# Nanobody mutations against a Chitinophaga DUF2185 domain-containing protein

Target sequence, DUF2185 domain-containing protein from Chitinophaga: MNKQFPDKLTTVVIVTKWVMHKYEPILYVFHHEEDGMWEFTGKTQGIEDEDYNIIGLGEAISLEPDLLDIADLPPGYRAIRRTARGPWQISRLPGEDMHQR

Starting nanobody (both chains numbered sequentially): QVQLVESGGGLVQAGGSLRLSCAASGFTASVWRMEWYRQAPGKEREGVAMIRPFGHGTRYADSVKGRFTISRDNAKNTVYLQMNSLKPEDTAVYYCNVLALQLYGPSEYYWGQGTQVTVSA

Modelled complex:
Amino acid sequence: MNKQFPDKLTTVVIVTKWVMHKYEPILYVFHHEEDGMWEFTGKTQGIEDEDYNIIGLGEAISLEPDLLDIADLPPGYRAIRRTARGPWQISRLPGEDMHQR
Amino acid sequence: QVQLVESGGGLVQAGGSLRLSCAASGFTASVWRMEWYRQAPGKEREGVAMIRPFGHGTRYADSVKGRFTISRDNAKNTVYLQMNSLKPEDTAVYYCNVLALQLYGPSEYYWGQGTQVTVSA
Repeated sequence: MNKQFPDKLTTVVIVTKWVMHKYEPILYVFHHEEDGMWEFTGKTQGIEDEDYNIIGLGEAISLEPDLLDIADLPPGYRAIRRTARGPWQISRLPGEDMHQR
Repeated sequence: QVQLVESGGGLVQAGGSLRLSCAASGFTASVWRMEWYRQAPGKEREGVAMIRPFGHGTRYADSVKGRFTISRDNAKNTVYLQMNSLKPEDTAVYYCNVLALQLYGPSEYYWGQGTQVTVSA
């Protein structure tokens, strides 16, 4: 089933430099509840602040067409996979709201 | 044009509280890291507190842990510093610093003009 993002393709999204330059496939997808921002990262852990970038959503989809499989991911959720082309596993992000305690 | 507007500084007695604000405007980029630094007379500027968006974490200088709390409102691009149990040693000019993500470019740092905090004995 082909899904489409509700966001415009010109919407900016957060990526890492390795994703942007095609050194890593996207393995982690976050749809942040706070402001609806999308964040796409690869295998690199311990990412430094200066290694984050923004690109257009349309460009992200061109880099990783598999994003369309989770285009309906609601705000406050994440999708993670172990490998490129692997199945997405979806779970809820922890809220930043202190009321969760 | 990018602007950082700091507010909330002033004179307070030891043991008192202040809340600093820094509102970022004019950004066409995504704001990632927001920080507070301070510089006391005759001393080097030092980091006080840092916050990343989306639960990517916070960090505090040891000298302020438990007394200061950083928070942010991403929709307003505003960072706050709640300063409790203030000591004369906290007297300094407090600066807001923002790391902004740029489309296809290196991230950029922006600095505010500073706001004076003076804690009297």

All structures and binding outcomes described here were computed, not measured.

## 1. S107P

S107P in CDR3 was predicted to impair binding relative to the starting design, the initial baseline. Ser107 had only grazed the target's Glu50, yet the proline design had no reliable docked position. Proline restricts the backbone and may have distorted the loop.

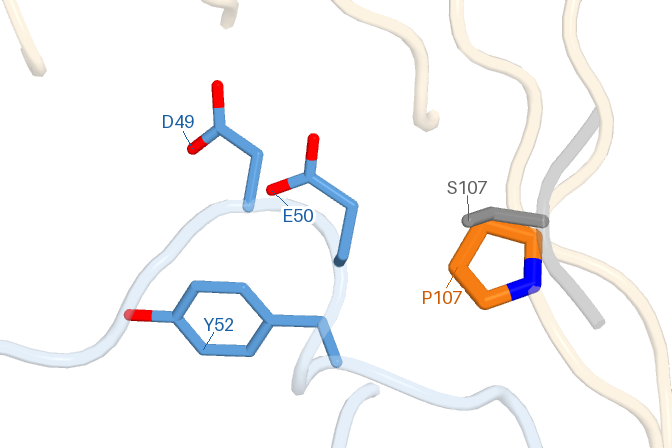
S107P near target Asp49, Glu50 and Tyr52, with the old side chain gray, the new one orange and target residues blue. Here and below, any dashes link polar atoms that lie close in one sampled model; the text counts only contacts that most of the models share.

## 2. F54L/Y104F

F54L/Y104F was predicted to impair binding severely. In the baseline, Phe54 of CDR2 lay against target His32, Glu34, Asp35 and Met37, while Tyr104 of CDR3 touched Ile55 and hydrogen-bonded to Glu59. The mutations removed the former's ring and the latter's hydroxyl, and the complex could not be modelled confidently. Either loss could have been responsible.

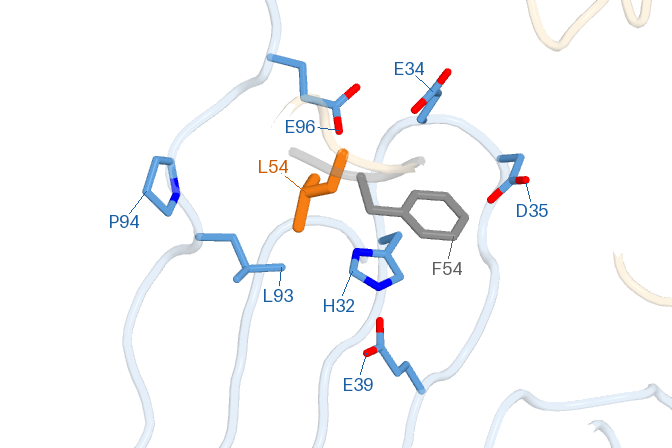
F54L superimposed on the baseline pose, near target His32, Glu34 and Asp35.

## 3. R52N/Y109H

A large impairment of binding was also predicted for R52N/Y109H. Arg52 in CDR2 had formed a salt bridge with target Asp49, and Tyr109 in CDR3 a hydrogen bond with Glu50. No dependable binding geometry emerged. Short, neutral asparagine cannot make a salt bridge, a plausible cause, although the histidine may have contributed.

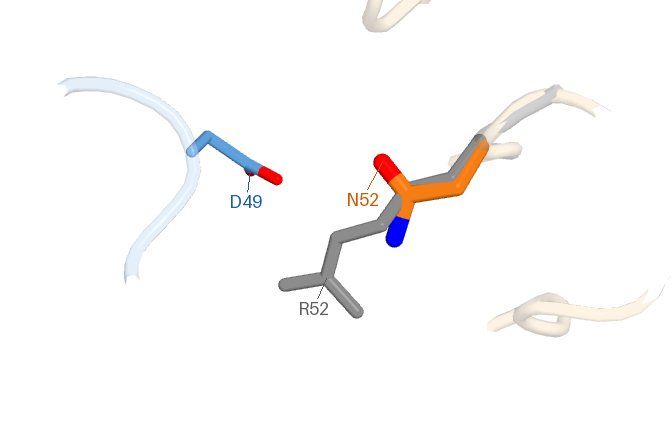
R52N superimposed on the baseline pose, beside target Asp49.

## 4. Y104I

Y104I was predicted to impair binding. Tyrosine had rested against target Ile55 and the helical residue Glu59, hydrogen-bonding to the latter, whereas isoleucine kept no consistent contact. The shorter side chain, with no hydroxyl, apparently could not engage this part-hydrophobic, part-acidic surface.

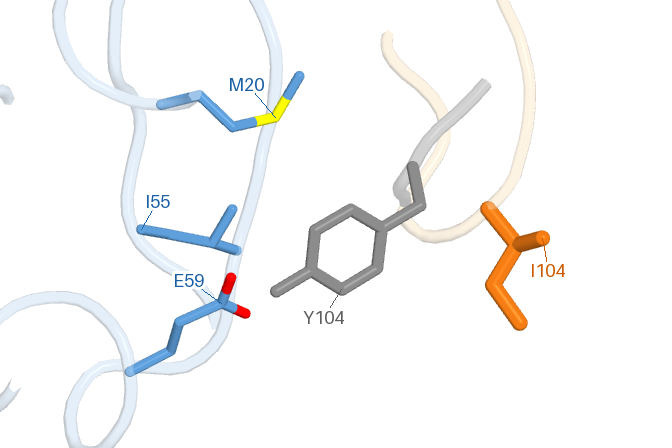
Y104I with target Met20, Ile55 and Glu59.

## 5. A29I

The CDR1 mutation A29I was predicted to impair binding sharply. Ala29 had only brushed target Ile54, and the isoleucine design could not be placed with confidence. So marginal a contact did not explain the result; branching close to the backbone may have disturbed the loop.

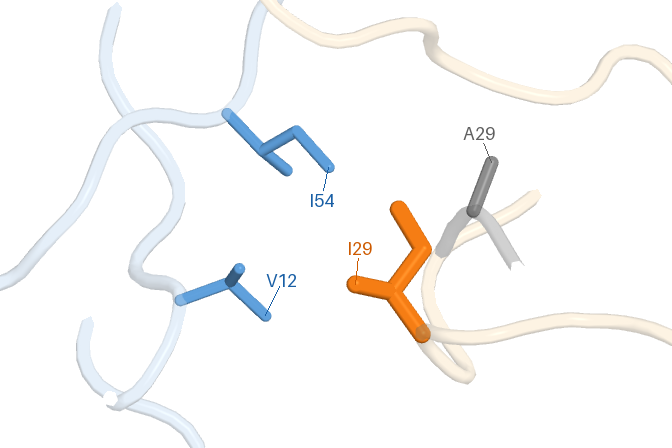
A29I superimposed on the baseline pose, near target Val12 and Ile54.

## 6. F54I/L99N

With F54I/L99N, binding was predicted to be greatly impaired. Isoleucine replaced the ring lying against target His32, Glu34, Asp35 and Met37, and polar asparagine replaced the CDR3 leucine that sat against Asp49. The docking became uncertain. As in design 2, this suggested a need for an aromatic residue at binder position 54, but neither design isolated that change.

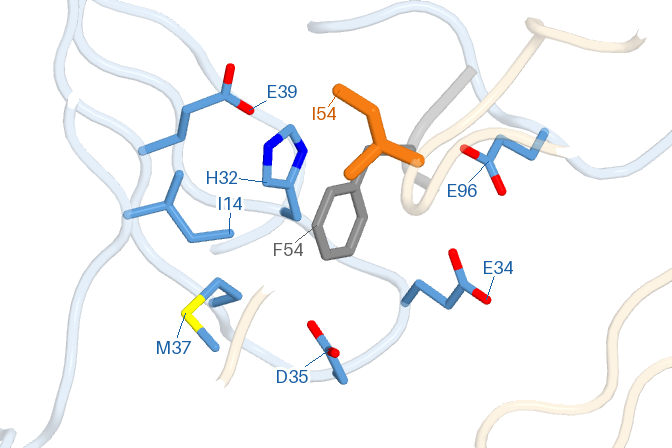
F54I superimposed on the baseline pose, near target His32, Glu34, Asp35 and Met37.

## 7. S30V

S30V in CDR1 was predicted to improve binding. Serine had made only glancing contact with target Ile14, Met37 and Ile54, while valine settled against Ile54. A compact nonpolar side chain probably suited this hydrophobic strand surface better than a hydroxyl did. This design became the baseline.

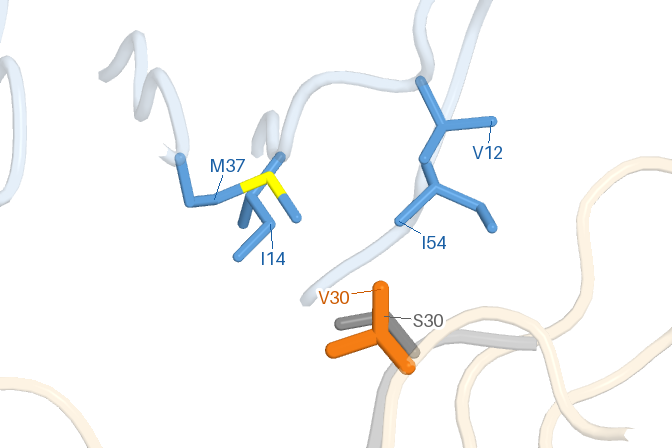
S30V with target Val12, Ile14, Met37 and Ile54.

## 8. F54Y/G105Q

Adding F54Y/G105Q was predicted to improve binding further. Tyr54 kept phenylalanine's contacts with target His32, Asp35 and Met37, traded Glu34 for Ile14, and hydrogen-bonded to Asp35. In CDR3, Gln105 lightly touched target Asn53, where glycine had lacked a stable contact in the baseline, and the binder's Leu101 also came against Asn53.

Tyrosine's ring and hydroxyl plausibly matched a site mixing nonpolar and acidic groups, but the gain could not be assigned to either mutation alone. Both joined S30V in the baseline.

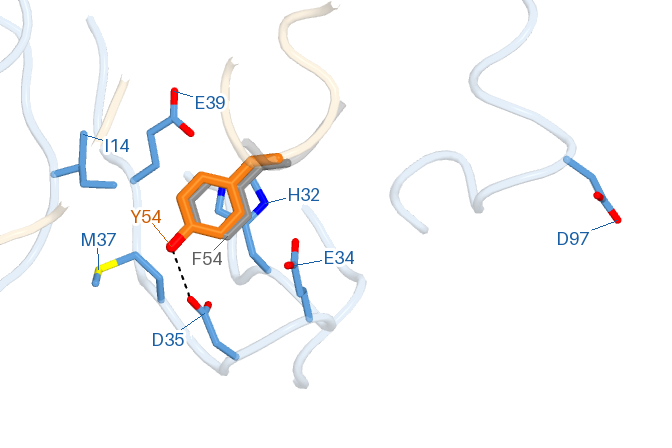
F54Y with target Ile14, His32, Glu34, Asp35 and Met37.

## 9. R52E

The charge reversal R52E was predicted to impair binding. Glutamate still lay against target Asp49, but the salt bridge gave way to neighboring negative charges, and the binder's Leu101 lost contact with Asn53. This single mutation supported the inference that position 52 benefited from a positive charge.

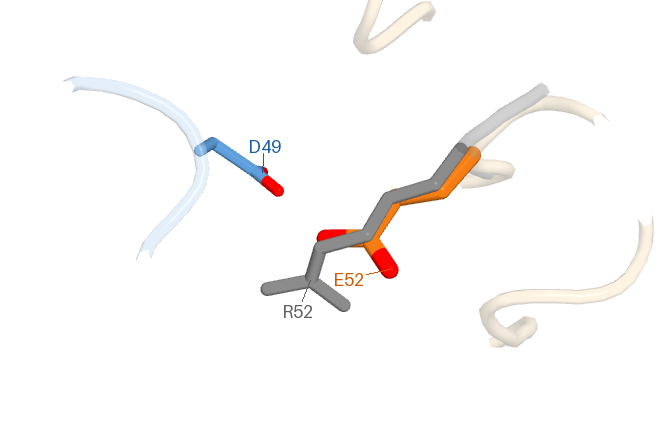
R52E beside target Asp49.

## 10. L103Y

L103Y in CDR3 was predicted to leave binding essentially unchanged. Tyrosine retained leucine's contacts with target Ile54 and Ile55, gave up Val12, and hydrogen-bonded to Glu59. The binder's Tyr104, whose target contacts had lapsed in the baseline, now touched Met20, Ile55 and Glu59. The added contacts brought no net benefit, and Leu103 was kept.

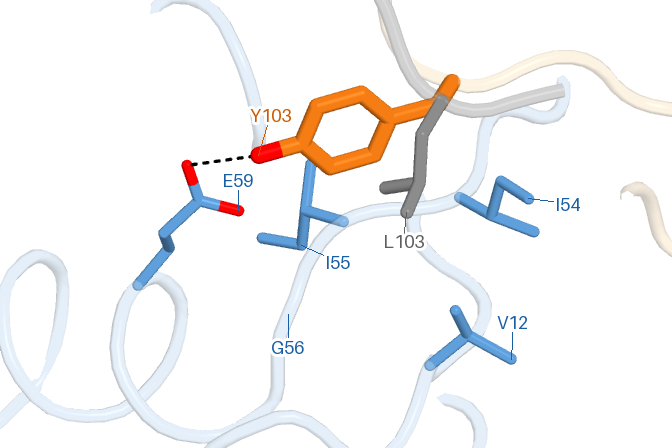
L103Y with target Val12, Ile54, Ile55 and Glu59.

## 11. V30N/L99G

V30N/L99G was predicted to impair binding substantially. Val30 had rested on target Ile54 and Leu99 on Asp49, and neither replacement held a lasting contact. Elsewhere, the binder's Leu101, Leu103 and Tyr109 lost interactions with Asn53, Val12 and Glu50, respectively, although Tyr104 gained some with Met20, Ile55 and Glu59. Removing nonpolar bulk from both loops probably loosened the fit, with each mutation's share unresolved.

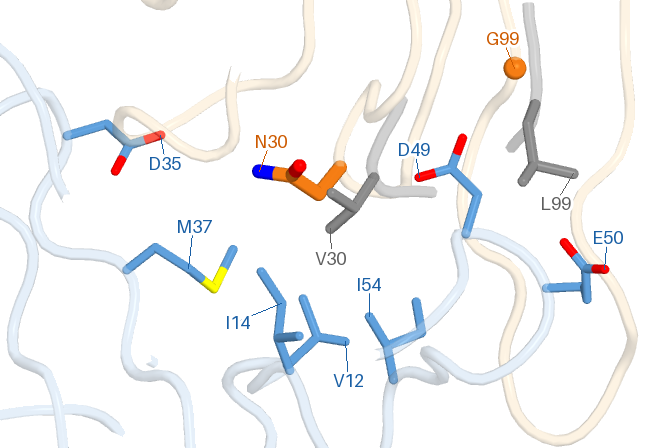
V30N/L99G with target Ile14, Met37, Asp49, Glu50 and Ile54.

## 12. R52I/S107G

For R52I/S107G, the model predicted greatly impaired binding. Ile52 only skimmed target Asp49, with no salt bridge, and Gly107 lost serine's light contact with target Tyr52 and Asn53. The binder's Leu101 and Leu103 slipped off Asn53 and Val12, while Tyr104 engaged Ile55 and Glu59. Loss of the positive charge fitted designs 3 and 9, though added flexibility from glycine may also have mattered.

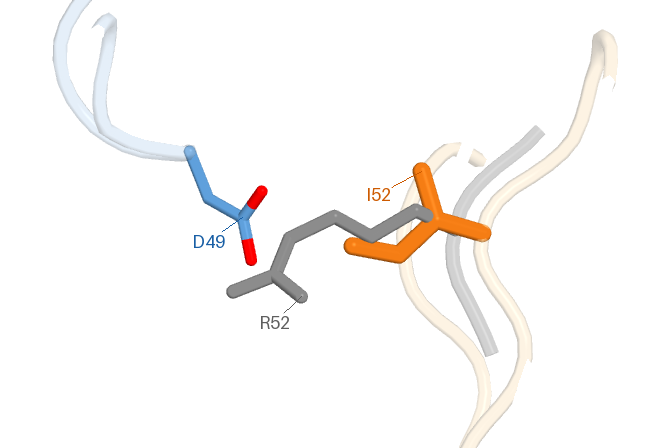
R52I beside target Asp49.

## 13. Y109D

No appreciable change in binding was predicted for Y109D. Aspartate lost tyrosine's packing and hydrogen bond with target Glu50, and the binder's Leu101 no longer touched Asn53. These interactions therefore appeared dispensable, and the short aspartate may have stayed too far from Glu50 to repel it strongly. The baseline kept Tyr109.

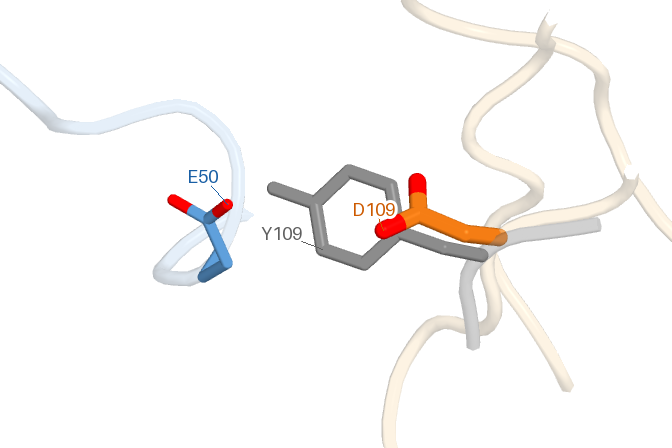
Y109D near target Glu50.

## 14. V30I/Y109W

V30I/Y109W was predicted to impair binding. Ile30 kept valine's contact with target Ile54 and reached Met37, while Trp109 only grazed Glu50 and lacked tyrosine's hydrogen bond. The binder's Tyr54 also lost Ile14, and Leu101 lost Asn53. Since design 13 had tolerated losing the Glu50 bond, crowding by either larger side chain seemed a likelier cause.

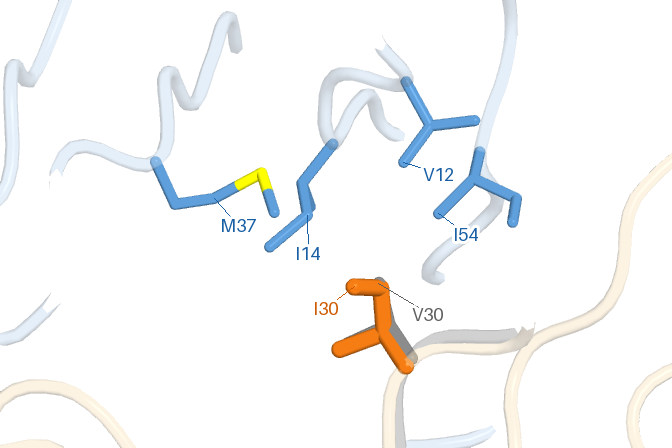
V30I with target Val12, Ile14, Met37 and Ile54.

## 15. L103M

Binding was predicted to stay about the same with L103M. Methionine covered target Ile54 and Ile55 but not Val12. The binder's Tyr104 gained a hydrogen bond to Glu59, and Leu101 lost contact with Asn53. As in design 10, the isoleucine pair seemed to accept different large side chains with nonpolar surface. The mutation was not carried forward.

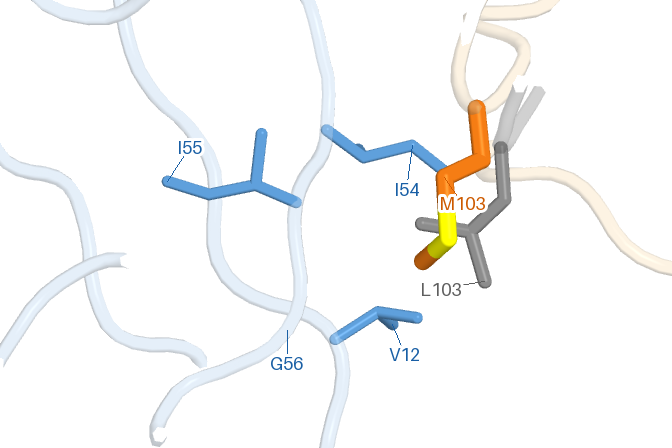
L103M with target Val12, Ile54 and Ile55.

## 16. A29F

A29F was predicted to improve binding, and it entered the baseline. Like alanine, phenylalanine made only slight contact with target Ile54, but the binder's framework residue Asn74 now lay against Asp35 and hydrogen-bonded to it. The benefit may thus have been indirect, through repositioning of CDR1 and the adjacent framework. Phenylalanine is larger than the isoleucine that fared poorly on an earlier baseline, suggesting that shape mattered here more than size.

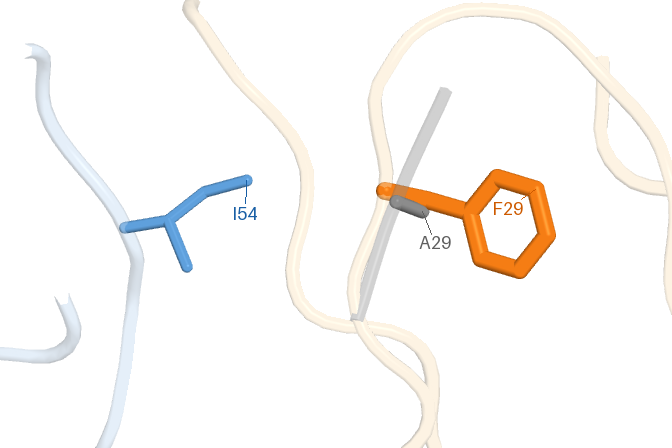
A29F near target Ile54.

## Final design and target preferences

The best design, A29F/S30V/F54Y/G105Q, had a confidently modelled interface and was predicted to improve binding greatly over the start.

Final nanobody sequence: QVQLVESGGGLVQAGGSLRLSCAASGFTFVVWRMEWYRQAPGKEREGVAMIRPYGHGTRYADSVKGRFTISRDNAKNTVYLQMNSLKPEDTAVYYCNVLALQLYQPSEYYWGQGTQVTVSA

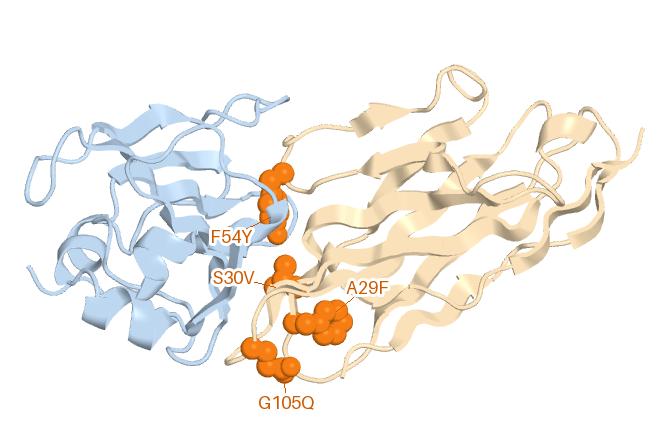
The final complex, with the target pale blue, the binder pale orange and side chains differing from the start as orange spheres.

At the target's acidic Asp49, the predictions favored a positive charge at binder position 52. The binder's Arg33 also formed a salt bridge there and Trp32 a hydrogen bond, though neither was varied. Leu99 sat alongside and was replaced only in paired mutations.

On the hydrophobic strand surface of target Val12, Ile14, Ile54 and Ile55, they favored nonpolar packing: a compact valine at binder position 30, the unvaried Trp32 and Leu101, and leucine, methionine or tyrosine at 103. Near target His32, Asp35 and Met37, the favored designs had an aromatic ring at binder position 54, with Tyr54 and Asn74 hydrogen-bonding to Asp35 in the best. Phenylalanine was preferred at 29, despite little direct contact. In CDR3, Gln102 and Gln105 made backbone hydrogen bonds with target Asn53, and Ser107 bonded to the backbone of Tyr52, while Tyr109's bond to Glu50 appeared optional.

The predictions disfavored glutamate at binder position 52, isoleucine at 29 or 104, and proline at 107. On the weaker evidence of paired mutations, they also argued against neutral residues at 52, aliphatic residues at 54, asparagine or glycine at 99, and asparagine or isoleucine at 30.